# Shaping an antibody against a DUF1905 protein

A methionine, flexible and greasy, sits in a loop of our target, a bacterial DUF1905 domain-containing protein. The binder is an antibody Fv with heavy and light variable domains.

Target sequence: MNNKTYEFIAEIKKVPDIDGAYIEFPYDIKQEFGKGRVKVSATFNGESYNGSLVNMGLKNEDGSICYIIGIRKDIRQKINKQVGEKIKVTIKERE

Starting antibody: VH: QVQLQQSGAELARPGASVKLSCKATGYDFAAYKYQWVKQRPGQGMEWIGAIALFFETIRYTQKFKGKATLTADKSSSTAFMQLRSLASEDSAVYYCARAKPPFSPKYRFYWGQGTTLTVSS VL: QAVVTQESALTTSPGETVTLTCRSSTGAFTEGHSVNWVQEKPDHLFTGLIGGRSNKAPGVPARFSGSLIGDKAALTITGAQTEDEAIYFCALSYKGLEVFGGGTKLTVL

Predicted starting complex, target first:
Amino acid sequence: MNNKTYEFIAEIKKVPDIDGAYIEFPYDIKQEFGKGRVKVSATFNGESYNGSLVNMGLKNEDGSICYIIGIRKDIRQKINKQVGEKIKVTIKERE
Amino acid sequence: QVQLQQSGAELARPGASVKLSCKATGYDFAAYKYQWVKQRPGQGMEWIGAIALFFETIRYTQKFKGKATLTADKSSSTAFMQLRSLASEDSAVYYCARAKPPFSPKYRFYWGQGTTLTVSS
Amino acid sequence: QAVVTQESALTTSPGETVTLTCRSSTGAFTEGHSVNWVQEKPDHLFTGLIGGRSNKAPGVPARFSGSLIGDKAALTITGAQTEDEAIYFCALSYKGLEVFGGGTKLTVL
Repeated sequence: MNNKTYEFIAEIKKVPDIDGAYIEFPYDIKQEFGKGRVKVSATFNGESYNGSLVNMGLKNEDGSICYIIGIRKDIRQKINKQVGEKIKVTIKERE
Repeated sequence: QVQLQQSGAELARPGASVKLSCKATGYDFAAYKYQWVKQRPGQGMEWIGAIALFFETIRYTQKFKGKATLTADKSSSTAFMQLRSLASEDSAVYYCARAKPPFSPKYRFYWGQGTTLTVSS
Repeated sequence: QAVVTQESALTTSPGETVTLTCRSSTGAFTEGHSVNWVQEKPDHLFTGLIGGRSNKAPGVPARFSGSLIGDKAALTITGAQTEDEAIYFCALSYKGLEVFGGGTKLTVL
């Protein structure tokens, strides 16, 4: 289990065709965690969320997998941020 | 190899409810969207709805709102559809199908074998 | 809600090129639309062929191709074979909802 805490600024992006939003994880989770799917404890502007980093088919410009985590509508409302805005994200692996 | 194994044939009385299952094997269950389709002879194919587990969203065609309820159980890798207030027009074969993740918008090619529901008066 | 129209039946011969069409009542397809092509063979055997705009599923023979132009999606079989005899459905996806066409029965004589 990786004990690192990852901090970064990211834009809230809209999921195509559904009422959902996501955050891109700027690292390769196979390199960082040795897994293709990782359970995480996240914060979005300090608001806690337990989710997962997953491959949902998104690619970086270089063709590598862009891993994502969802950000629920109720969380977006609590932090008063919407799609297109930037937030501070923290990520840590959980059980 | 991805497989979708659906529950067996159902015989039900009018007014009853039934819960159909669709067990996924061989891949990450929670990353996908699961769709349900109704097929009756001479009626073609009707899309009922879909459940997208990762984003926790559910969509229904208007006709099936109030008739169908989609759920999923991650621990058993199983998607479910409950049909309520059964009537003769609910007699059909019901299919589940796995859709690609949202950012792979290209196709859907894994289908369950179908579950036959017969509603007898 | 969109009405999706397909030819009810088409007949072709082995080696011929045949095109199946799928048309939406709502007009031209936009970036938010996708069309899936599904083959149904006897005993309710469904195989996804084409999705999105023109992407083939893994293992789909090279003779199958898809296009999506204007209000029309097309499935083309270049050099039809007898095993291609089947019912072909298109499904139009838009804003997270799908509508099936009535299906085209393809006969290969």

Every structure and change in binding here is computed, not measured. Residues are numbered sequentially along each chain. Each design makes its swaps on the reference, the best design so far, initially the starting antibody.

## Heavy F54→S + F55→E + F103→L

Problem: What happens when CDR-H2 and CDR-H3 give up these aromatic rings?

Solution: The design is predicted to bind worse. Neither it nor the start docks convincingly, so contacts cannot say why.

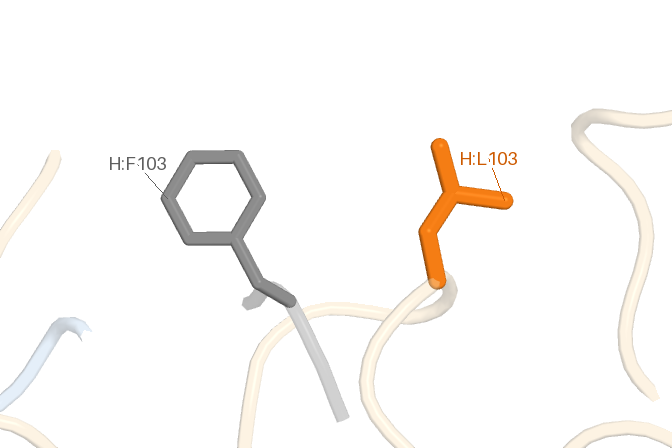
Heavy F103→L, old binder overlaid on the new pose, has no target residue near enough to draw; close-ups show old side chains gray, new ones orange and target residues blue. The close-ups each come from a single predicted structure, whose polar contacts are dashed; only those that persist from model to model count as bonds in the text.

## Heavy E56→G

Problem: Does CDR-H2 need this acid?

Solution: Predicted affinity is higher without it, and this becomes the reference. A credible pose appears, with heavy G56 just grazing target R72. Glycine may help by removing bulk or letting the loop bend.

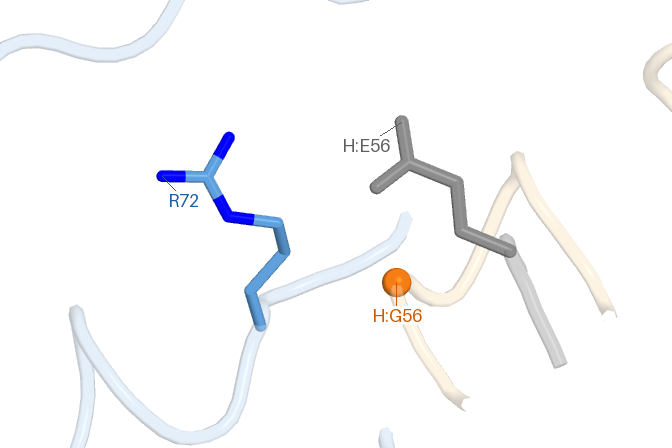
Heavy E56→G beside target R72.

## Heavy R59→K

Problem: Are these positive side chains interchangeable in CDR-H2?

Solution: Predicted binding is about unchanged, so the reference stays. Arginine forms a salt bridge with target D19, which lysine only brushes, suggesting that the bridge contributes little.

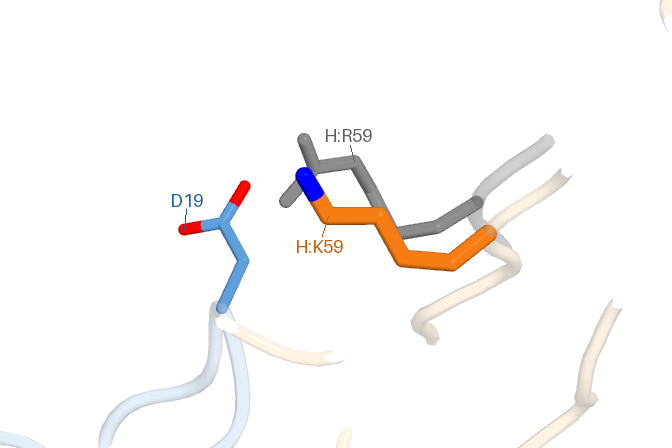
Heavy R59→K beside target D19.

## Heavy A31→E + P102→K

Problem: How do new charges fare in CDR-H1 and CDR-H3?

Solution: The modelled interaction gets much weaker, and the pose becomes uncertain. Both original residues rest against target M56, the proline also against target V15. Long, charged side chains may suit this greasy surface poorly.

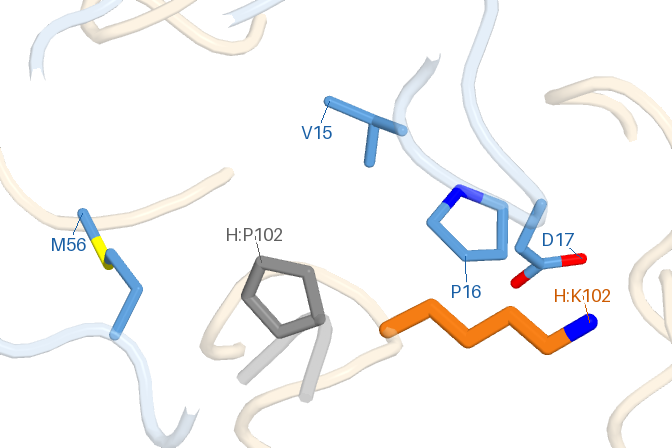
Heavy P102→K with target V15, P16, D17 and M56.

## Heavy P101→E + light G96→Q

Problem: What about longer, polar side chains in both CDR3 loops?

Solution: Predicted affinity is far lower. Heavy P101 skims target M56, and light G96 skims target D17, I18 and D19. With no reliable pose afterwards, those faint contacts leave the drop unexplained.

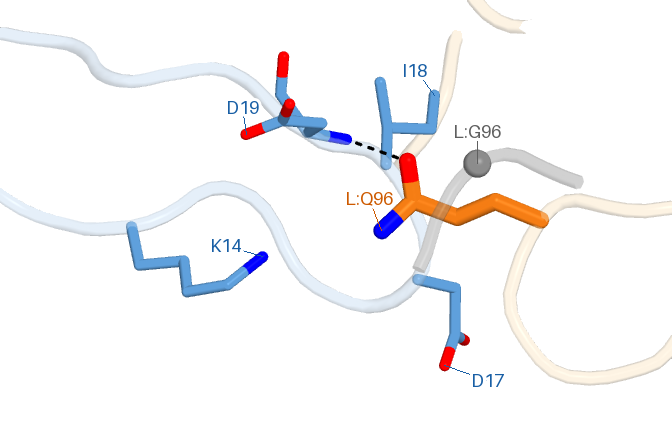
Light G96→Q with target K14, D17, I18 and D19.

## Heavy D28→R + light G32→Y

Problem: What follows a charge reversal in CDR-H1 and a new ring in CDR-L1?

Solution: The pair is expected to hurt, and docking becomes doubtful. Arginine replaces a salt-bridge partner of target R37 and might repel it. Light G32 only grazes target D17, and tyrosine there could also be responsible.

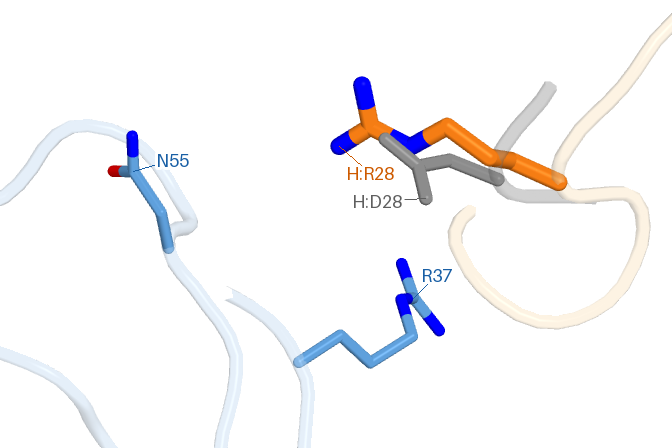
Heavy D28→R with target R37 and N55.

## Heavy F54→Y + F103→W

Problem: Is there room for larger aromatics?

Solution: This design is predicted to bind far worse and has no dependable pose. Heavy F54 lies on target strand residues including V54 and I68. Heavy F103 nestles among target P16, Y22, M56, L58 and I68, where tryptophan may be too bulky.

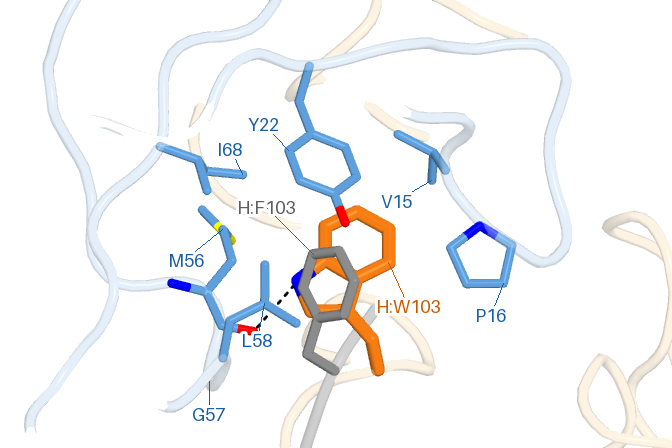
Heavy F103→W amid target Y22, M56, L58 and I68.

## Heavy K33→M + F103→L

Problem: How do aliphatic replacements fare in CDR-H1 and CDR-H3?

Solution: The modelled interaction gets weaker, leaving no trustworthy pose. Heavy K33 leans on target I18, while heavy F103 occupies its hydrophobic pocket. Either swap could be the cause.

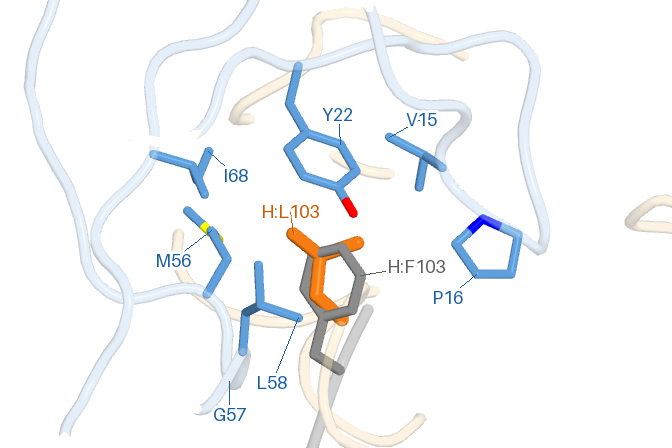
Heavy F103→L amid target Y22, M56, L58 and I68.

## Heavy D28→Y + F54→Y

Problem: What do tyrosines bring to CDR-H1 and CDR-H2?

Solution: Together they are expected to help, giving a new reference. Heavy Y28 gives up the salt bridge to target R37. Heavy Y54 still covers target V54 and M56, and adds hydrogen bonds to the backbone of target S52 and G70. Its hydroxyl plausibly drives the gain, which also casts suspicion on the earlier tryptophan.

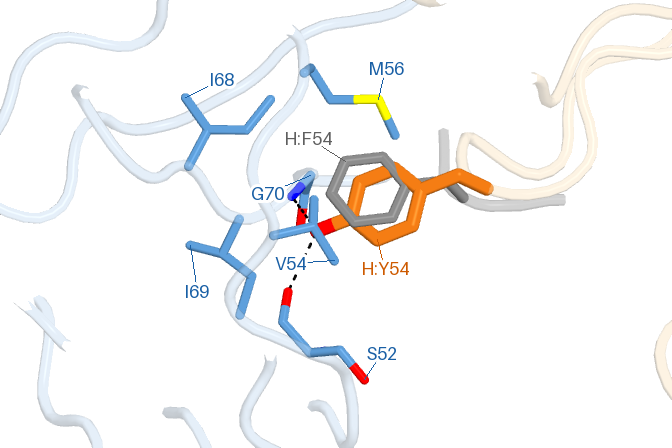
Heavy F54→Y with target S52, V54, M56 and G70.

## Heavy T57→Q + S104→L

Problem: Can these small CDR-H2 and CDR-H3 residues grow?

Solution: Predicted affinity falls sharply. Yet heavy Q57 gains a hydrogen bond to the backbone of target D19, and heavy L104 presses against target G57, which serine only skims. The contacts do not explain the loss.

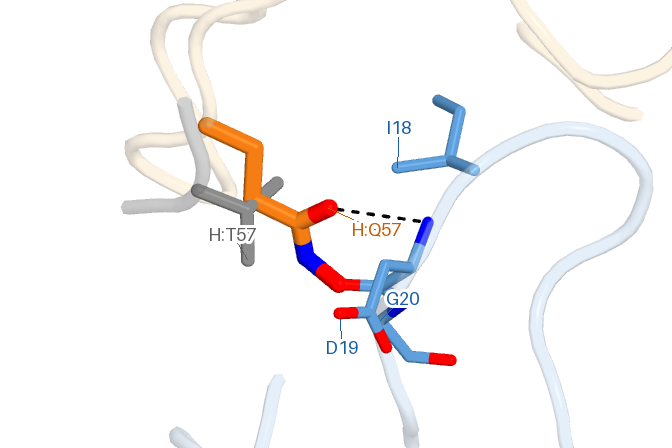
Heavy T57→Q with target I18, D19 and G20.

## Heavy F29→L + Y32→R + P101→I

Problem: What comes of reworking CDR-H1 alongside a CDR-H3 proline?

Solution: The design is predicted to bind much worse. Heavy positions 29 and 32 make no lasting target contact before or after, and heavy I101 meets target M56 as proline does. The lost rings may support the shape of CDR-H1.

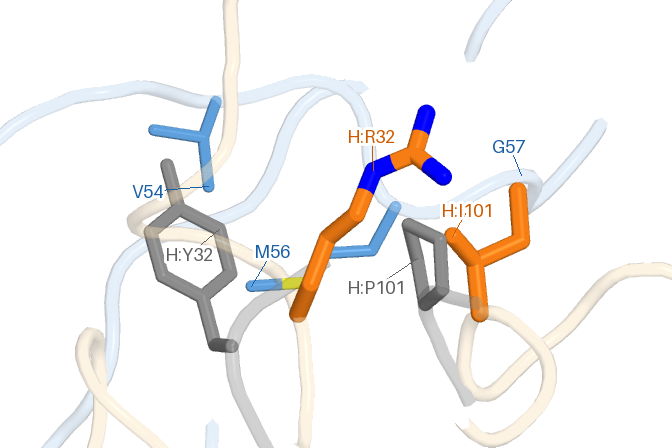
Heavy P101→I + Y32→R near target V54, M56 and G57.

## Heavy Y54→L + P102→V + light G96→D

Problem: How does the interface take two branched side chains and an acid?

Solution: The modelled interaction gets far weaker. Heavy L54 lacks tyrosine's hydrogen bonds, heavy V102 shifts from target V15 and M56 to P16 and D17, and heavy F103 loses its backbone bond to target M56. Light D96 gains a salt bridge with target K14 but sits near the like charge of target D19. The losses apparently outweigh the gains.

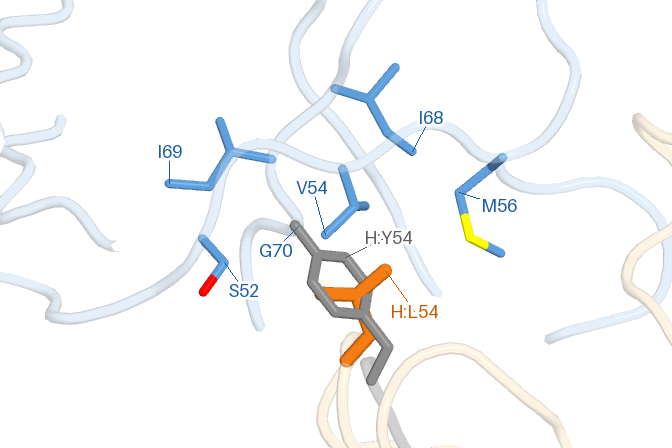
Heavy Y54→L with target S52, V54, M56 and G70.

## Light K56→R + S93→N

Problem: Do conservative swaps in CDR-L2 and CDR-L3 matter?

Solution: Predicted affinity holds roughly level, and the reference stays. Light position 56 has no steady target contact either way, and light N93 merely brushes target D17.

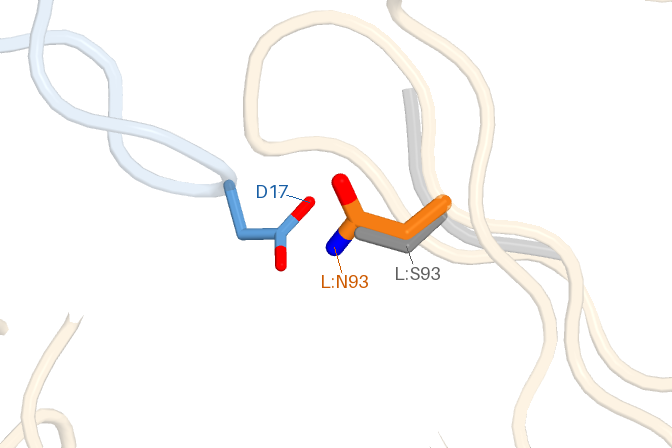
Light S93→N beside target D17.

## Heavy F29→I + F103→Y

Problem: What if CDR-H1 loses a ring while CDR-H3 gains a hydroxyl?

Solution: These swaps are expected to hurt. Heavy position 29 stays off the target. Heavy Y103 keeps target P16, Y22 and L58 but loses both packing and backbone bonding with target M56. The pocket may disfavor a polar tip.

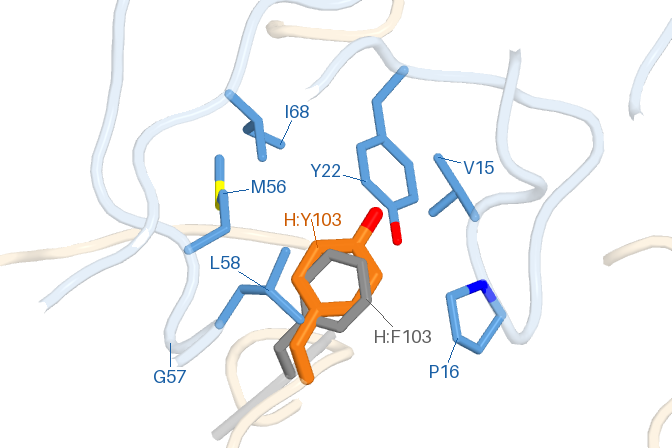
Heavy F103→Y amid target P16, Y22, M56 and L58.

## Heavy S104→Y

Problem: Will CDR-H3 accept another aromatic?

Solution: The modelled interaction is about as strong as before, so the swap is not kept. Tyrosine lies against target M56 and G57, which serine only grazes. Bulk fits here, without evident benefit.

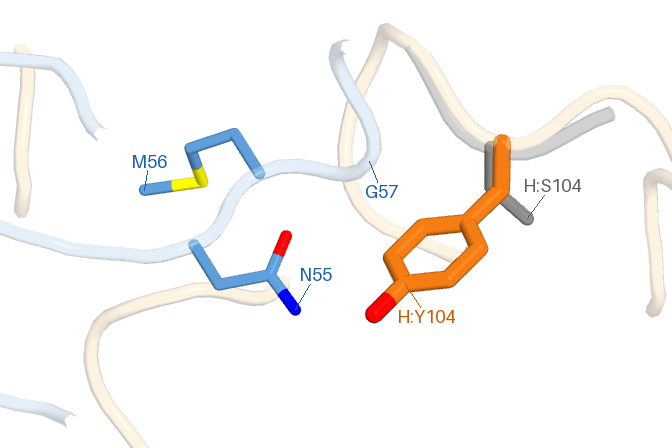
Heavy S104→Y with target N55, M56 and G57.

## Heavy F55→H + F103→I

Problem: Can histidine and isoleucine stand in for phenylalanines?

Solution: Predicted affinity is much lower, with no convincing pose. Heavy F55 covers target V15, I18 and I68, a greasy patch that may suit polar histidine poorly. Isoleucine, branching close to the backbone, may also fit the pocket around heavy position 103 badly.

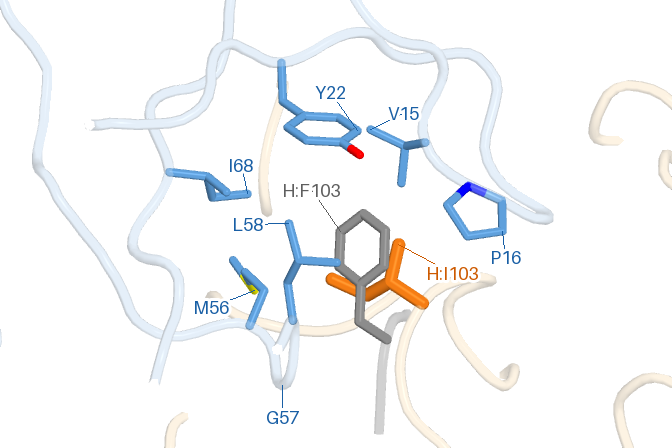
Heavy F103→I, overlaid on the earlier design's pose, with target Y22, M56, L58 and I68.

## Heavy F103→L + light G96→Y

Problem: What if CDR-H3 loses a ring while CDR-L3 gains one?

Solution: This design is predicted to bind better and becomes the reference. Heavy L103 trades target P16 and G57 for V15 and I68, keeping its backbone bond to target M56; heavy S104 adds another. Where glycine only skims target D17, light Y96 covers D17, I18 and D19 and hydrogen-bonds to target K14. Leucine's earlier setbacks came with other partners, so its own contribution remains unknown.

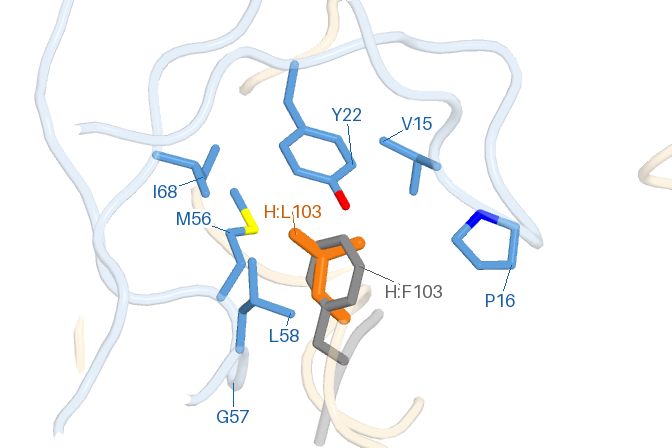
Heavy F103→L amid target V15, Y22, M56, L58 and I68.

## Heavy A31→D + T57→D + P101→I

Problem: How do two short acids and an isoleucine fare across the heavy loops?

Solution: The modelled interaction gets stronger, and all three swaps are kept. Heavy D31 adds a salt bridge to target R37 and, like heavy I101, retains contact with target M56. Heavy D57 reaches target I18 and bonds to the backbone of target D19, despite that residue's like charge. Light Y96 loses its hydrogen bond to target K14. The new bridge may contribute, but no swap is isolated.

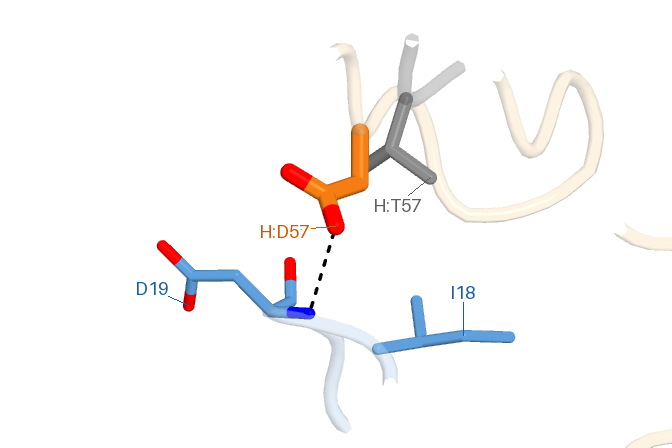
Heavy T57→D beside target I18 and D19.

## What this target wants

The best design carries heavy D28→Y + A31→D + F54→Y + E56→G + T57→D + P101→I + F103→L + light G96→Y. It docks confidently and is predicted to bind far better than the start.

Final antibody: VH: QVQLQQSGAELARPGASVKLSCKATGYYFADYKYQWVKQRPGQGMEWIGAIALYFGDIRYTQKFKGKATLTADKSSSTAFMQLRSLASEDSAVYYCARAKIPLSPKYRFYWGQGTTLTVSS VL: QAVVTQESALTTSPGETVTLTCRSSTGAFTEGHSVNWVQEKPDHLFTGLIGGRSNKAPGVPARFSGSLIGDKAALTITGAQTEDEAIYFCALSYKYLEVFGGGTKLTVL

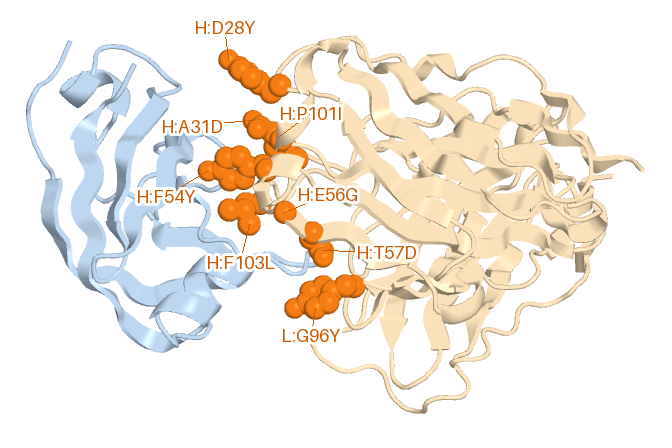
The final complex, with the target pale blue, the binder pale orange and side chains that differ from the start as orange spheres.

The predictions favor hydrophobic cover around target M56, supplied by heavy I101, P102 and L103, with backbone hydrogen bonds from heavy positions 103 and 104. In CDR-H2, they favor tyrosine at heavy 54 to reach the target's backbone, phenylalanine at heavy 55 over target V15 and I18, and glycine at heavy 56. Around the edge, the best model places heavy D31 against target R37, heavy K33 and D57 along the target's D17–D19 loop, and the ring of light Y96 over that same loop.

Predicted binding is poorer in designs with tryptophan, tyrosine or isoleucine at heavy 103, charges at heavy 101 or 102, polar residues at heavy 55, or no ring at heavy 29. Each came with other swaps, so treat them as cautions.